# Side-chain substitutions in a minibinder for a Fur family regulator

The target is a Fur family transcriptional regulator from Sulfurimonas, or possibly one domain of it. Its binding site combines an exposed strand edge with a neighbouring patch of hydrophobic side chains.

Target sequence: MSLEKLNECIQIRRANNSRAREAIYNVLMQSDECLNICDIIKGLSDTYPKKISLNTLYRHLNFFIECKLIVVIQNDFKRAYYALREDSLMVFCICTKCTNVSKLDLVDFIDLDITEDVEFITIHKKCNKCTN

Starting 65-residue minibinder: GLNEEEERELERILREHKVLRLVVEETEGGLPYPYYVFDDMSDRGIARAIIAIVKLYHRARKARQ

In silico complex, binder last:
């Protein structure tokens, strides 16, 4: 995944360029995991020298949602997790023990061409980190 | 959504695969319902359940086009 999809949406929507928006998107692109707000802020502190307000962070995340670049998953306590949108069916695990949201990689077992009807499915189970 | 007959078929699929639907309230936006699977269900078993669920929704959507 590259900045190309983000840049296309910026151009189509005639949005201003923003180094903060690009930094937030890069944090999401560099992670294979679902990230909550705290995870994103931590990733930014490692890679972006300026503090970004929560209002600014949410505004850019909403921009990504509107551009269909990311998906939002809420756990049982209504905490939001963010992940890059993929072209294939996405399966997320909401952990019944730690409540974290993670990707469940079932690509070797699922061969479906009909993803337009279902964007993603959430499954409640113990995640891999909480299993044994 | 699913009509009454399709809901019965969904319940049959869920029972067959030992999956529980977490029915809190339908969310606006048409997202799939969350599902609970037991901790001892294998990735292959989970995938089989997902395939059956997704195929039902696909057939339901096609029936209304």
């Amino acid at each position: 995944m590259s900045l190309e999809k983000l840049n296309e949406c910026i151009q189509i929507r005639r949005a201003n360029n923003s180094r903060a928006r690009e930094a937030i998107y890069n944090v999401l692109m560099q992670s294979d995991e679902c990230l909550n707000i705290c995870d994103i802020i931590k990733g930014l502190s490692d890679t972006y020298p300026k503090k970004i307000s929560l209002n600014t962070l949410y505004r850019h995340l909403n921009f990504f949602i509107e551009c269909k670049l990311i998906v939002v998953i809420q756990n049982d306590f209504k905490r939001a997790y963010y992940a890059l949108r993929e072209d294939s069916l996405m399966v997320f695990c909401i952990c019944t023990k730690c409540t974290n949201v993670s990707k469940l990689d079932l690509v070797d077992f699922i061969d479906l061409d009909i993803t337009e009807d279902v964007e993603f499915i959430t499954i409640h189970k113990k995640c891999n980190k909480c299993t044994n | 959504g699913l009509n009454e007959e399709e809901e019965r078929e969904l319940e049959r699929i869920l029972r067959e695969h030992k999956v529980l639907r977490l029915v809190v309230e339908e969310t606006e936006g048409g997202l799939p319902y969350p599902y609970y699977v037991f901790d001892d269900m294998s990735d292959r078993g989970i995938a089989r359940a997902i395939i059956a669920i997704v195929k039902l929704y696909h057939r339901a959507r096609k029936a209304r086009q």

The binder's second strand pairs with the target backbone at T122 and H124, while its second helix lies across target L106, F109, I110 and L112. All structures and effects described here come from computational prediction, not measurement. Each variant is built on and compared with the incumbent, the best design so far.

## D39F and H58Y

Binder D39, in a loop, rests against target K126 and hydrogen-bonds to its backbone. H58, on the binder's second helix, touches target I114 and hydrogen-bonds to D117.

Given D39F and H58Y, the model would expect diminished binding, so the starting design stays. The variant cannot be placed reliably on the target. Losing either polar contact could explain the decline.

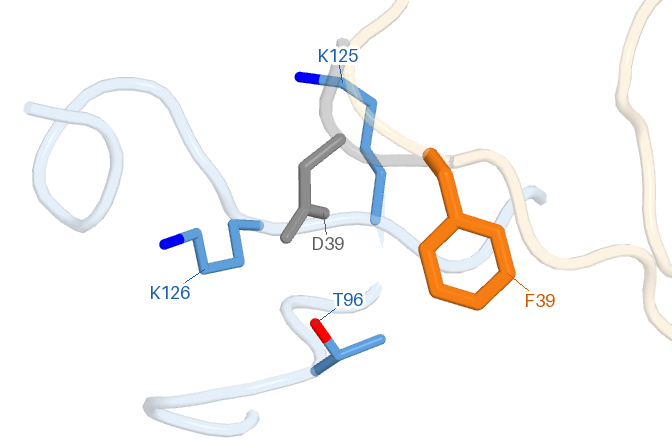
D39F beside target T96, K125 and K126, with the old side chain gray, the new one orange and target residues blue. In every panel, a dashed line is a polar contact in that particular model; the text goes by what most predictions agree on, which may be fewer bonds.

## D39A and H58F

Here alanine replaces the aspartate beside target K126, and phenylalanine replaces the histidine beside target I114 and D117.

This variant is one to drop, as it is predicted to bind worse. No dependable pose emerges, but neither new side chain can hydrogen-bond, which again suggests a cost to removing these polar groups.

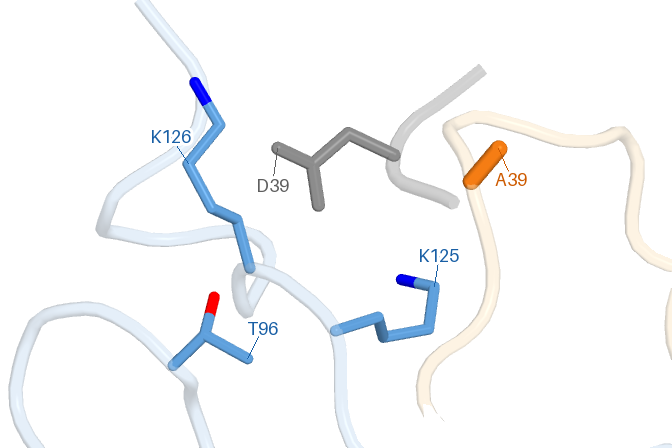
D39A with target T96, K125 and K126.

## P34T and R44E

P34, in the binder's pairing strand, only grazes target T122 and H124. On the helix, R44 leans on target F109.

These substitutions are thought to leave the binder better able to bind, and both are carried forward. T34 packs against target T122, E44 keeps the F109 contact, and binder Y33 gains a backbone hydrogen bond with T122. Proline restricts the backbone and lacks an amide hydrogen, so removing it plausibly improves strand pairing, although E44 may also contribute.

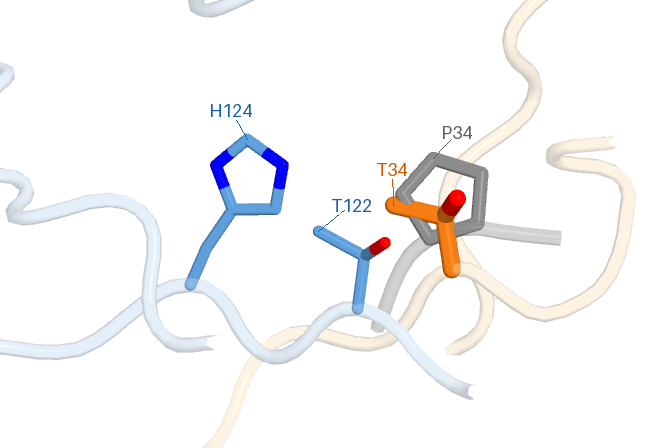
P34T with target T122 and H124.

## D43F and H58F

Both substitutions put phenylalanine on the binder's helix, where D43 lies against target L106 and F109, and H58 against target I114.

Compared with the incumbent, the pair is predicted to reduce affinity sharply and is discarded. Without a reliable pose, the cause is uncertain. Hydrophobic neighbours do not guarantee room for a ring at position 43.

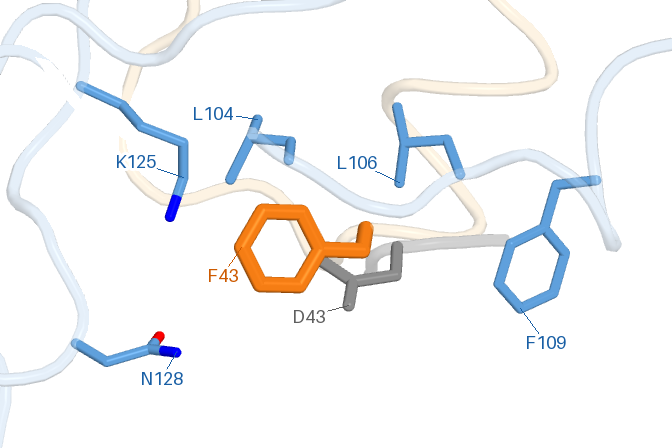
D43F with target L104, L106, F109 and K125.

## E26Y and D39Y

E26, on the binder's first strand, has no consistent target contact. Binder D39 now forms a salt bridge with target K126.

In the modelled complex, this variant binds far less favorably than the incumbent, which stays. Its placement is unresolved. Every replacement of D39 has accompanied a decline, suggesting that the acid suits this lysine-rich stretch, though none changes D39 alone.

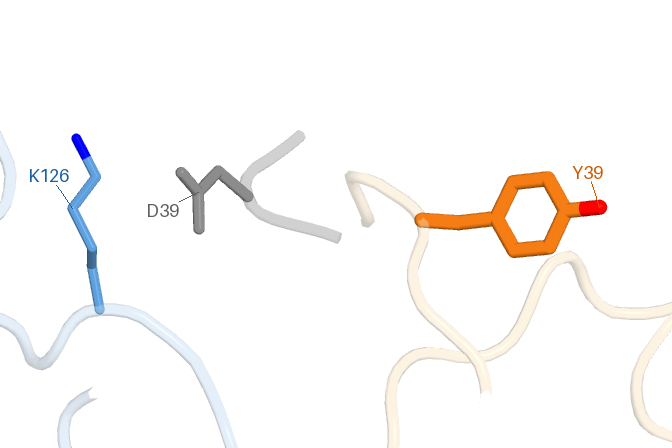
D39Y near target K126, with the variant laid onto the earlier design's pose.

## G29D and T34N

Binder G29 sits in a loop that brushes target F120, and binder T34 rests on target T122.

For predicted binding, G29D with T34N is strongly beneficial, and both join the incumbent. N34 hydrogen-bonds to target T122 and H124, while binder L31 gains contacts with target D117 and V118. D29 has no steady partner. Asparagine's amide seems well matched to the polar face of the target strand, but a reshaped loop could share the credit.

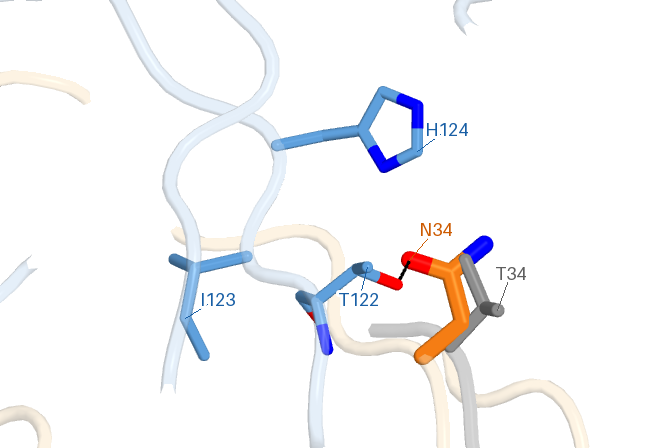
T34N with target T122, I123 and H124.

## Y33F and I51Q

Binder Y33 makes backbone hydrogen bonds with target T122. On the helix, I51 sits against target I110 and L112.

Given Y33F and I51Q, the model would expect greatly diminished binding, and the incumbent stands. F33 merely skims target F120, and binder N34 loses its bond to target H124. Q51 keeps both neighbours and adds a hydrogen bond to the backbone of target D111. The lost contacts point toward the strand as the likelier source of trouble.

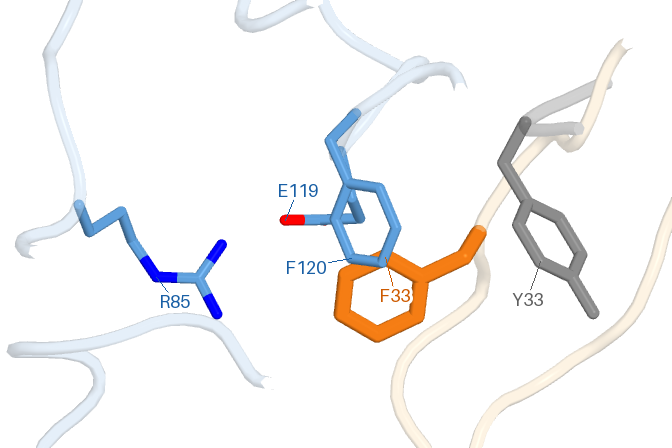
Y33F with target R85, E119 and F120, the old binder laid onto the new pose.

## Y36K and E44R

Y36, on the binder's pairing strand, packs against target H124, while binder E44 touches target F109.

This variant is rejected, with much worse predicted binding. K36 hardly reaches target T122 and H124, and R44 only brushes target D108. The pose shifts, so that binder V37 pairs with target T122 in place of Y33. The aromatic ring may help hold the strands in register, or the added positive charge may favor another alignment.

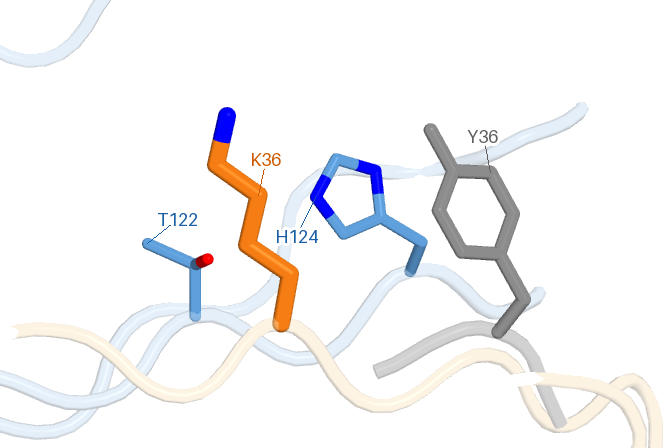
Y36K with target T122 and H124, the old binder laid onto the new pose.

## F38L and A47L

Binder loop residue F38 has only glancing contact with target K125. A47, on the helix, nestles against target F109 and I110.

The variant is thought to leave the binder far less able to bind and is set aside. There is no trustworthy pose to interpret. Leucine may overfill the space at 47, or losing F38 may disturb the binder's own packing.

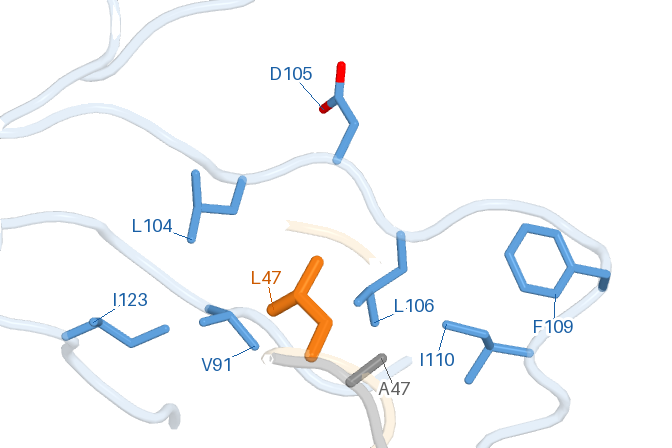
A47L with target L104, L106, F109, I110 and I123.

## Y33F and V37M

These binder positions flank the paired segment. Y33 bonds through its backbone to target T122, and V37 does so to H124 while touching target I123 and K125.

Relative to the incumbent, the pair is predicted to reduce affinity greatly and is not kept. F33 and M37 make only faint contact with target F120 and H124, respectively. Both Y33F variants fare poorly, hinting that the hydroxyl matters, but the contacts do not explain why, since phenylalanine offers the same backbone.

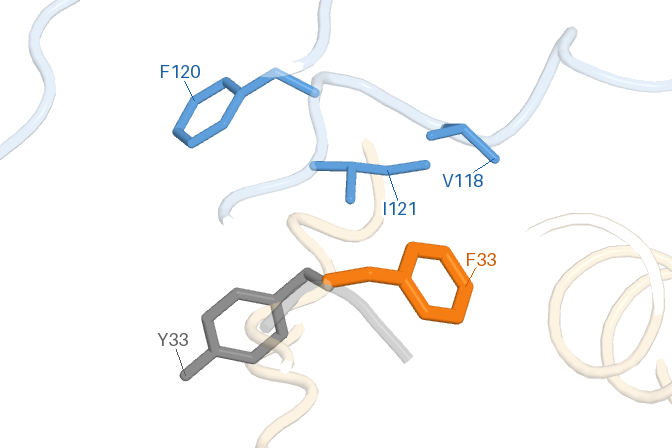
Y33F with target V118, F120 and I121.

## E44I and A47Y

On successive turns of the binder's helix, E44 contacts target F109, and A47 contacts F109 and I110.

As modelled, this variant binds much less favorably, leaving the incumbent in place. The binder shifts: I44 has no stable contact, Y47 reaches target L104, L106, I123 and K125, and binder D39 loses its hydrogen bonds to target K125 and K126. A large ring can gain neighbours while displacing the rest of an interface, which may be happening here.

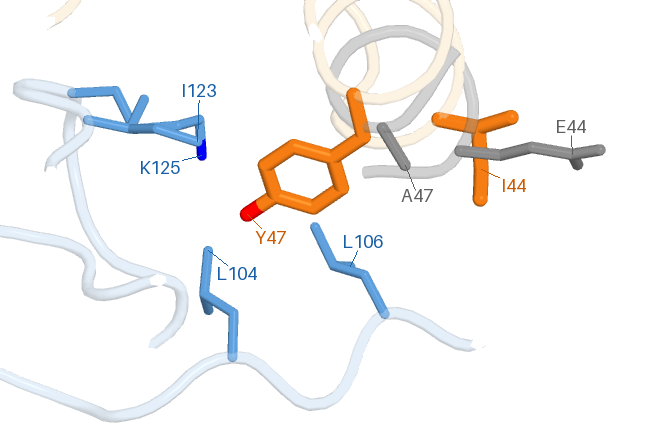
A47Y and E44I with target L104, L106, I123 and K125, the old binder laid onto the new pose.

## M41W and I50W

Binder loop residue M41 scarcely meets target K125, whereas I50 on the helix fits against target I110 and I121.

The two tryptophans are computed to be severely detrimental to binding, and neither is retained. The complex has no well-defined arrangement. Crowding at position 50 is a reasonable guess, because isoleucine already occupies the space between the target's loop and strand.

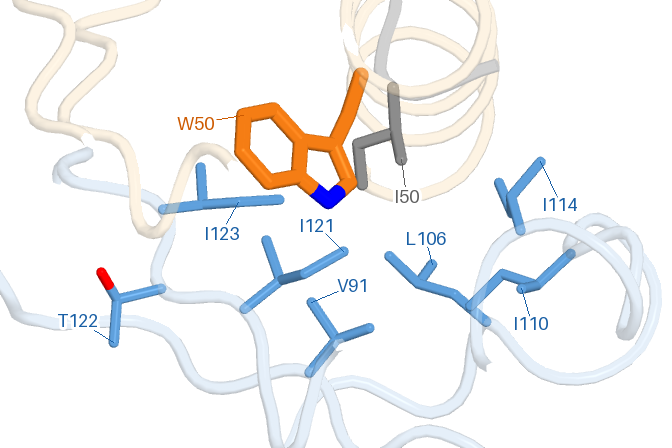
I50W with target V91, I110, I121 and I123.

## P32F and Y36S

In the binder's pairing strand, P32 lightly touches target V118 and I121, and Y36 lies on target H124.

Given P32F and Y36S, the model would expect essentially unaltered binding, so the incumbent remains. F32 packs against target E119 and F120, and binder L31 gains backbone hydrogen bonds with target D117 and E119. S36 retains little contact with H124. A gain at one end of the strand may offset a loss at the other.

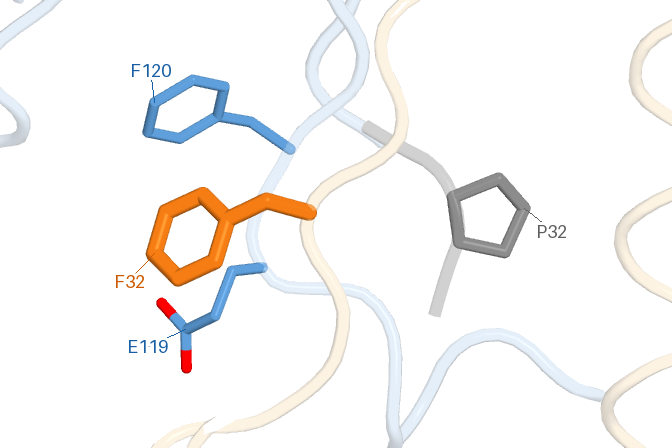
P32F with target E119 and F120, the old binder laid onto the new pose.

## Y36H and A47S

Histidine replaces the binder tyrosine resting on target H124, and serine replaces the alanine against target F109 and I110.

This variant is dropped, since it is expected to bind far worse. H36 still meets H124, but S47 keeps only the F109 contact, and binder L31 loses its packing on target D117 and V118. Even a small hydroxyl may be costly in a hydrophobic patch, though the histidine cannot be cleared of blame.

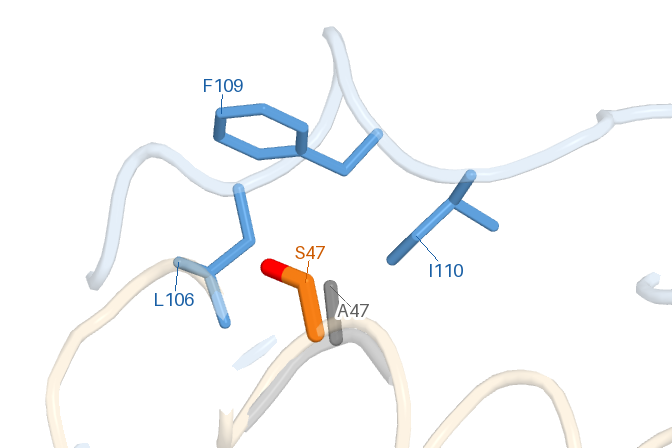
A47S with target L106, F109 and I110.

## D43L and I50L

Two binder helix residues become leucine: D43, which touches target L106 and F109, and I50, which touches target I110 and I121.

The variant is thought to leave the binder much less able to bind and is passed over. L43 contacts target L104 and L106, L50 keeps only I121, and binder Y33 loses its backbone pairing with target T122. Shape appears to matter as well as hydrophobicity, with altered helix packing perhaps unsettling the strand.

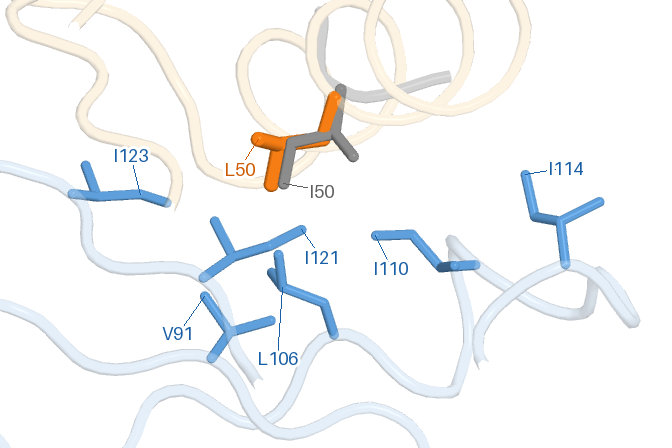
I50L with target V91, I110, I121 and I123.

## P32I and I51Q

Binder P32 makes marginal contact with target V118 and I121, while binder I51 rests on target I110 and L112.

Compared with the incumbent, this pair is predicted to enhance affinity, and both are adopted. I32 packs against target E119 and F120. Q51 keeps I110 and hydrogen-bonds to the backbone of target D111. In the binder's loop, T27 bonds to target E119 and E28 forms a salt bridge with target K68.

Exchanging proline for a strand-favoring residue probably extends the pairing, as F32 appears to do. I51Q occurs in both a better and a much worse variant, so its own effect is unresolved.

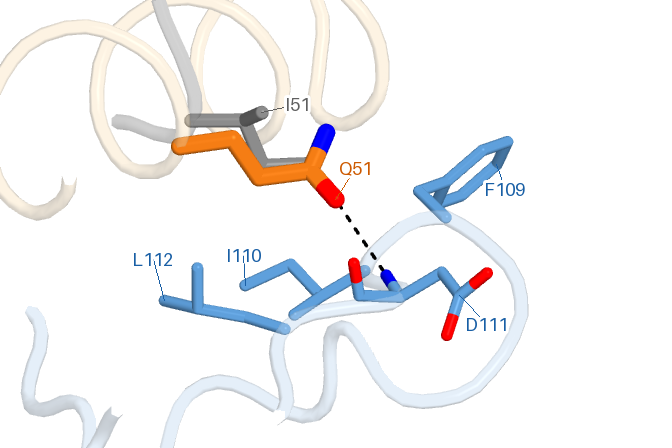
I51Q with target F109, I110, D111 and L112.

## E44R and K55R

Along the binder's helix, E44 touches target F109, and K55 lies across target L112 and I114.

In the modelled complex, this variant binds about as favorably as the incumbent, which is retained. R44 keeps the F109 contact, while R55 only grazes target D111 and I114. Position 44 seems to accept either charge, which suggests that Y36K drives the earlier decline with E44R.

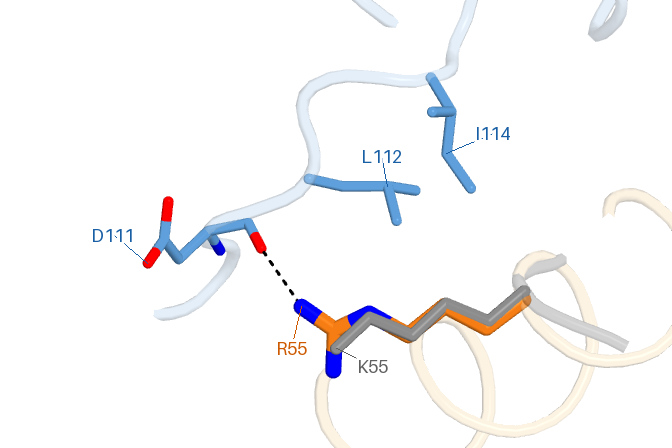
K55R with target D111, L112 and I114.

## The resulting design and what the target favors

The best design carries G29D, P32I, P34N, R44E and I51Q. It is predicted to bind far better than the start, with a confidently modelled interface.

Final sequence: GLNEEEERELERILREHKVLRLVVEETEDGLIYNYYVFDDMSDEGIARAIQAIVKLYHRARKARQ

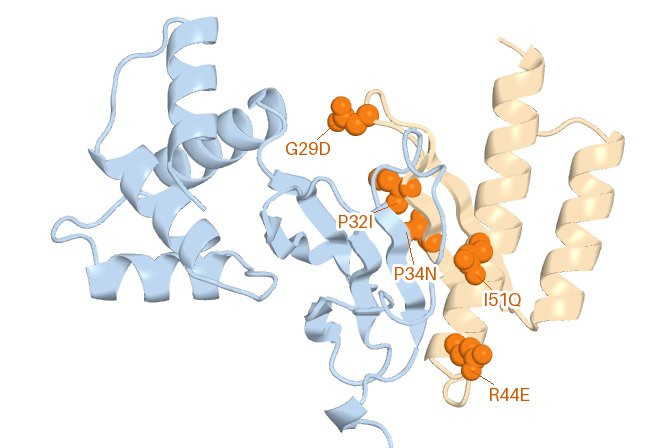
The whole final complex, with the target pale blue, the binder pale orange and side chains that differ from the start as orange spheres.

The predictions favor extended backbone pairing, with binder L31, Y33, Y35 and V37 running along target D117 to H124. In place of prolines, they favor a hydrophobic residue at binder position 32 and asparagine at 34, alongside tyrosines at 33 and 36. Acidic binder loops flank this strand: E28 and D29 meet target K68, D29 also reaches target R85, and D39 sits by target K126.

On the binder's helix, the predictions favor a close fit to the hydrophobic patch, with aspartate at 43, a small nonpolar alanine at 47 and isoleucine at 50. Position 44 appears tolerant of either charge, and 51 accommodates glutamine. The changes to avoid are added bulk at 43, 47 or 50, polarity at 47, and loss of D39 or the tyrosines at 33 and 36. Because the substitutions come in pairs, each preference remains an inference.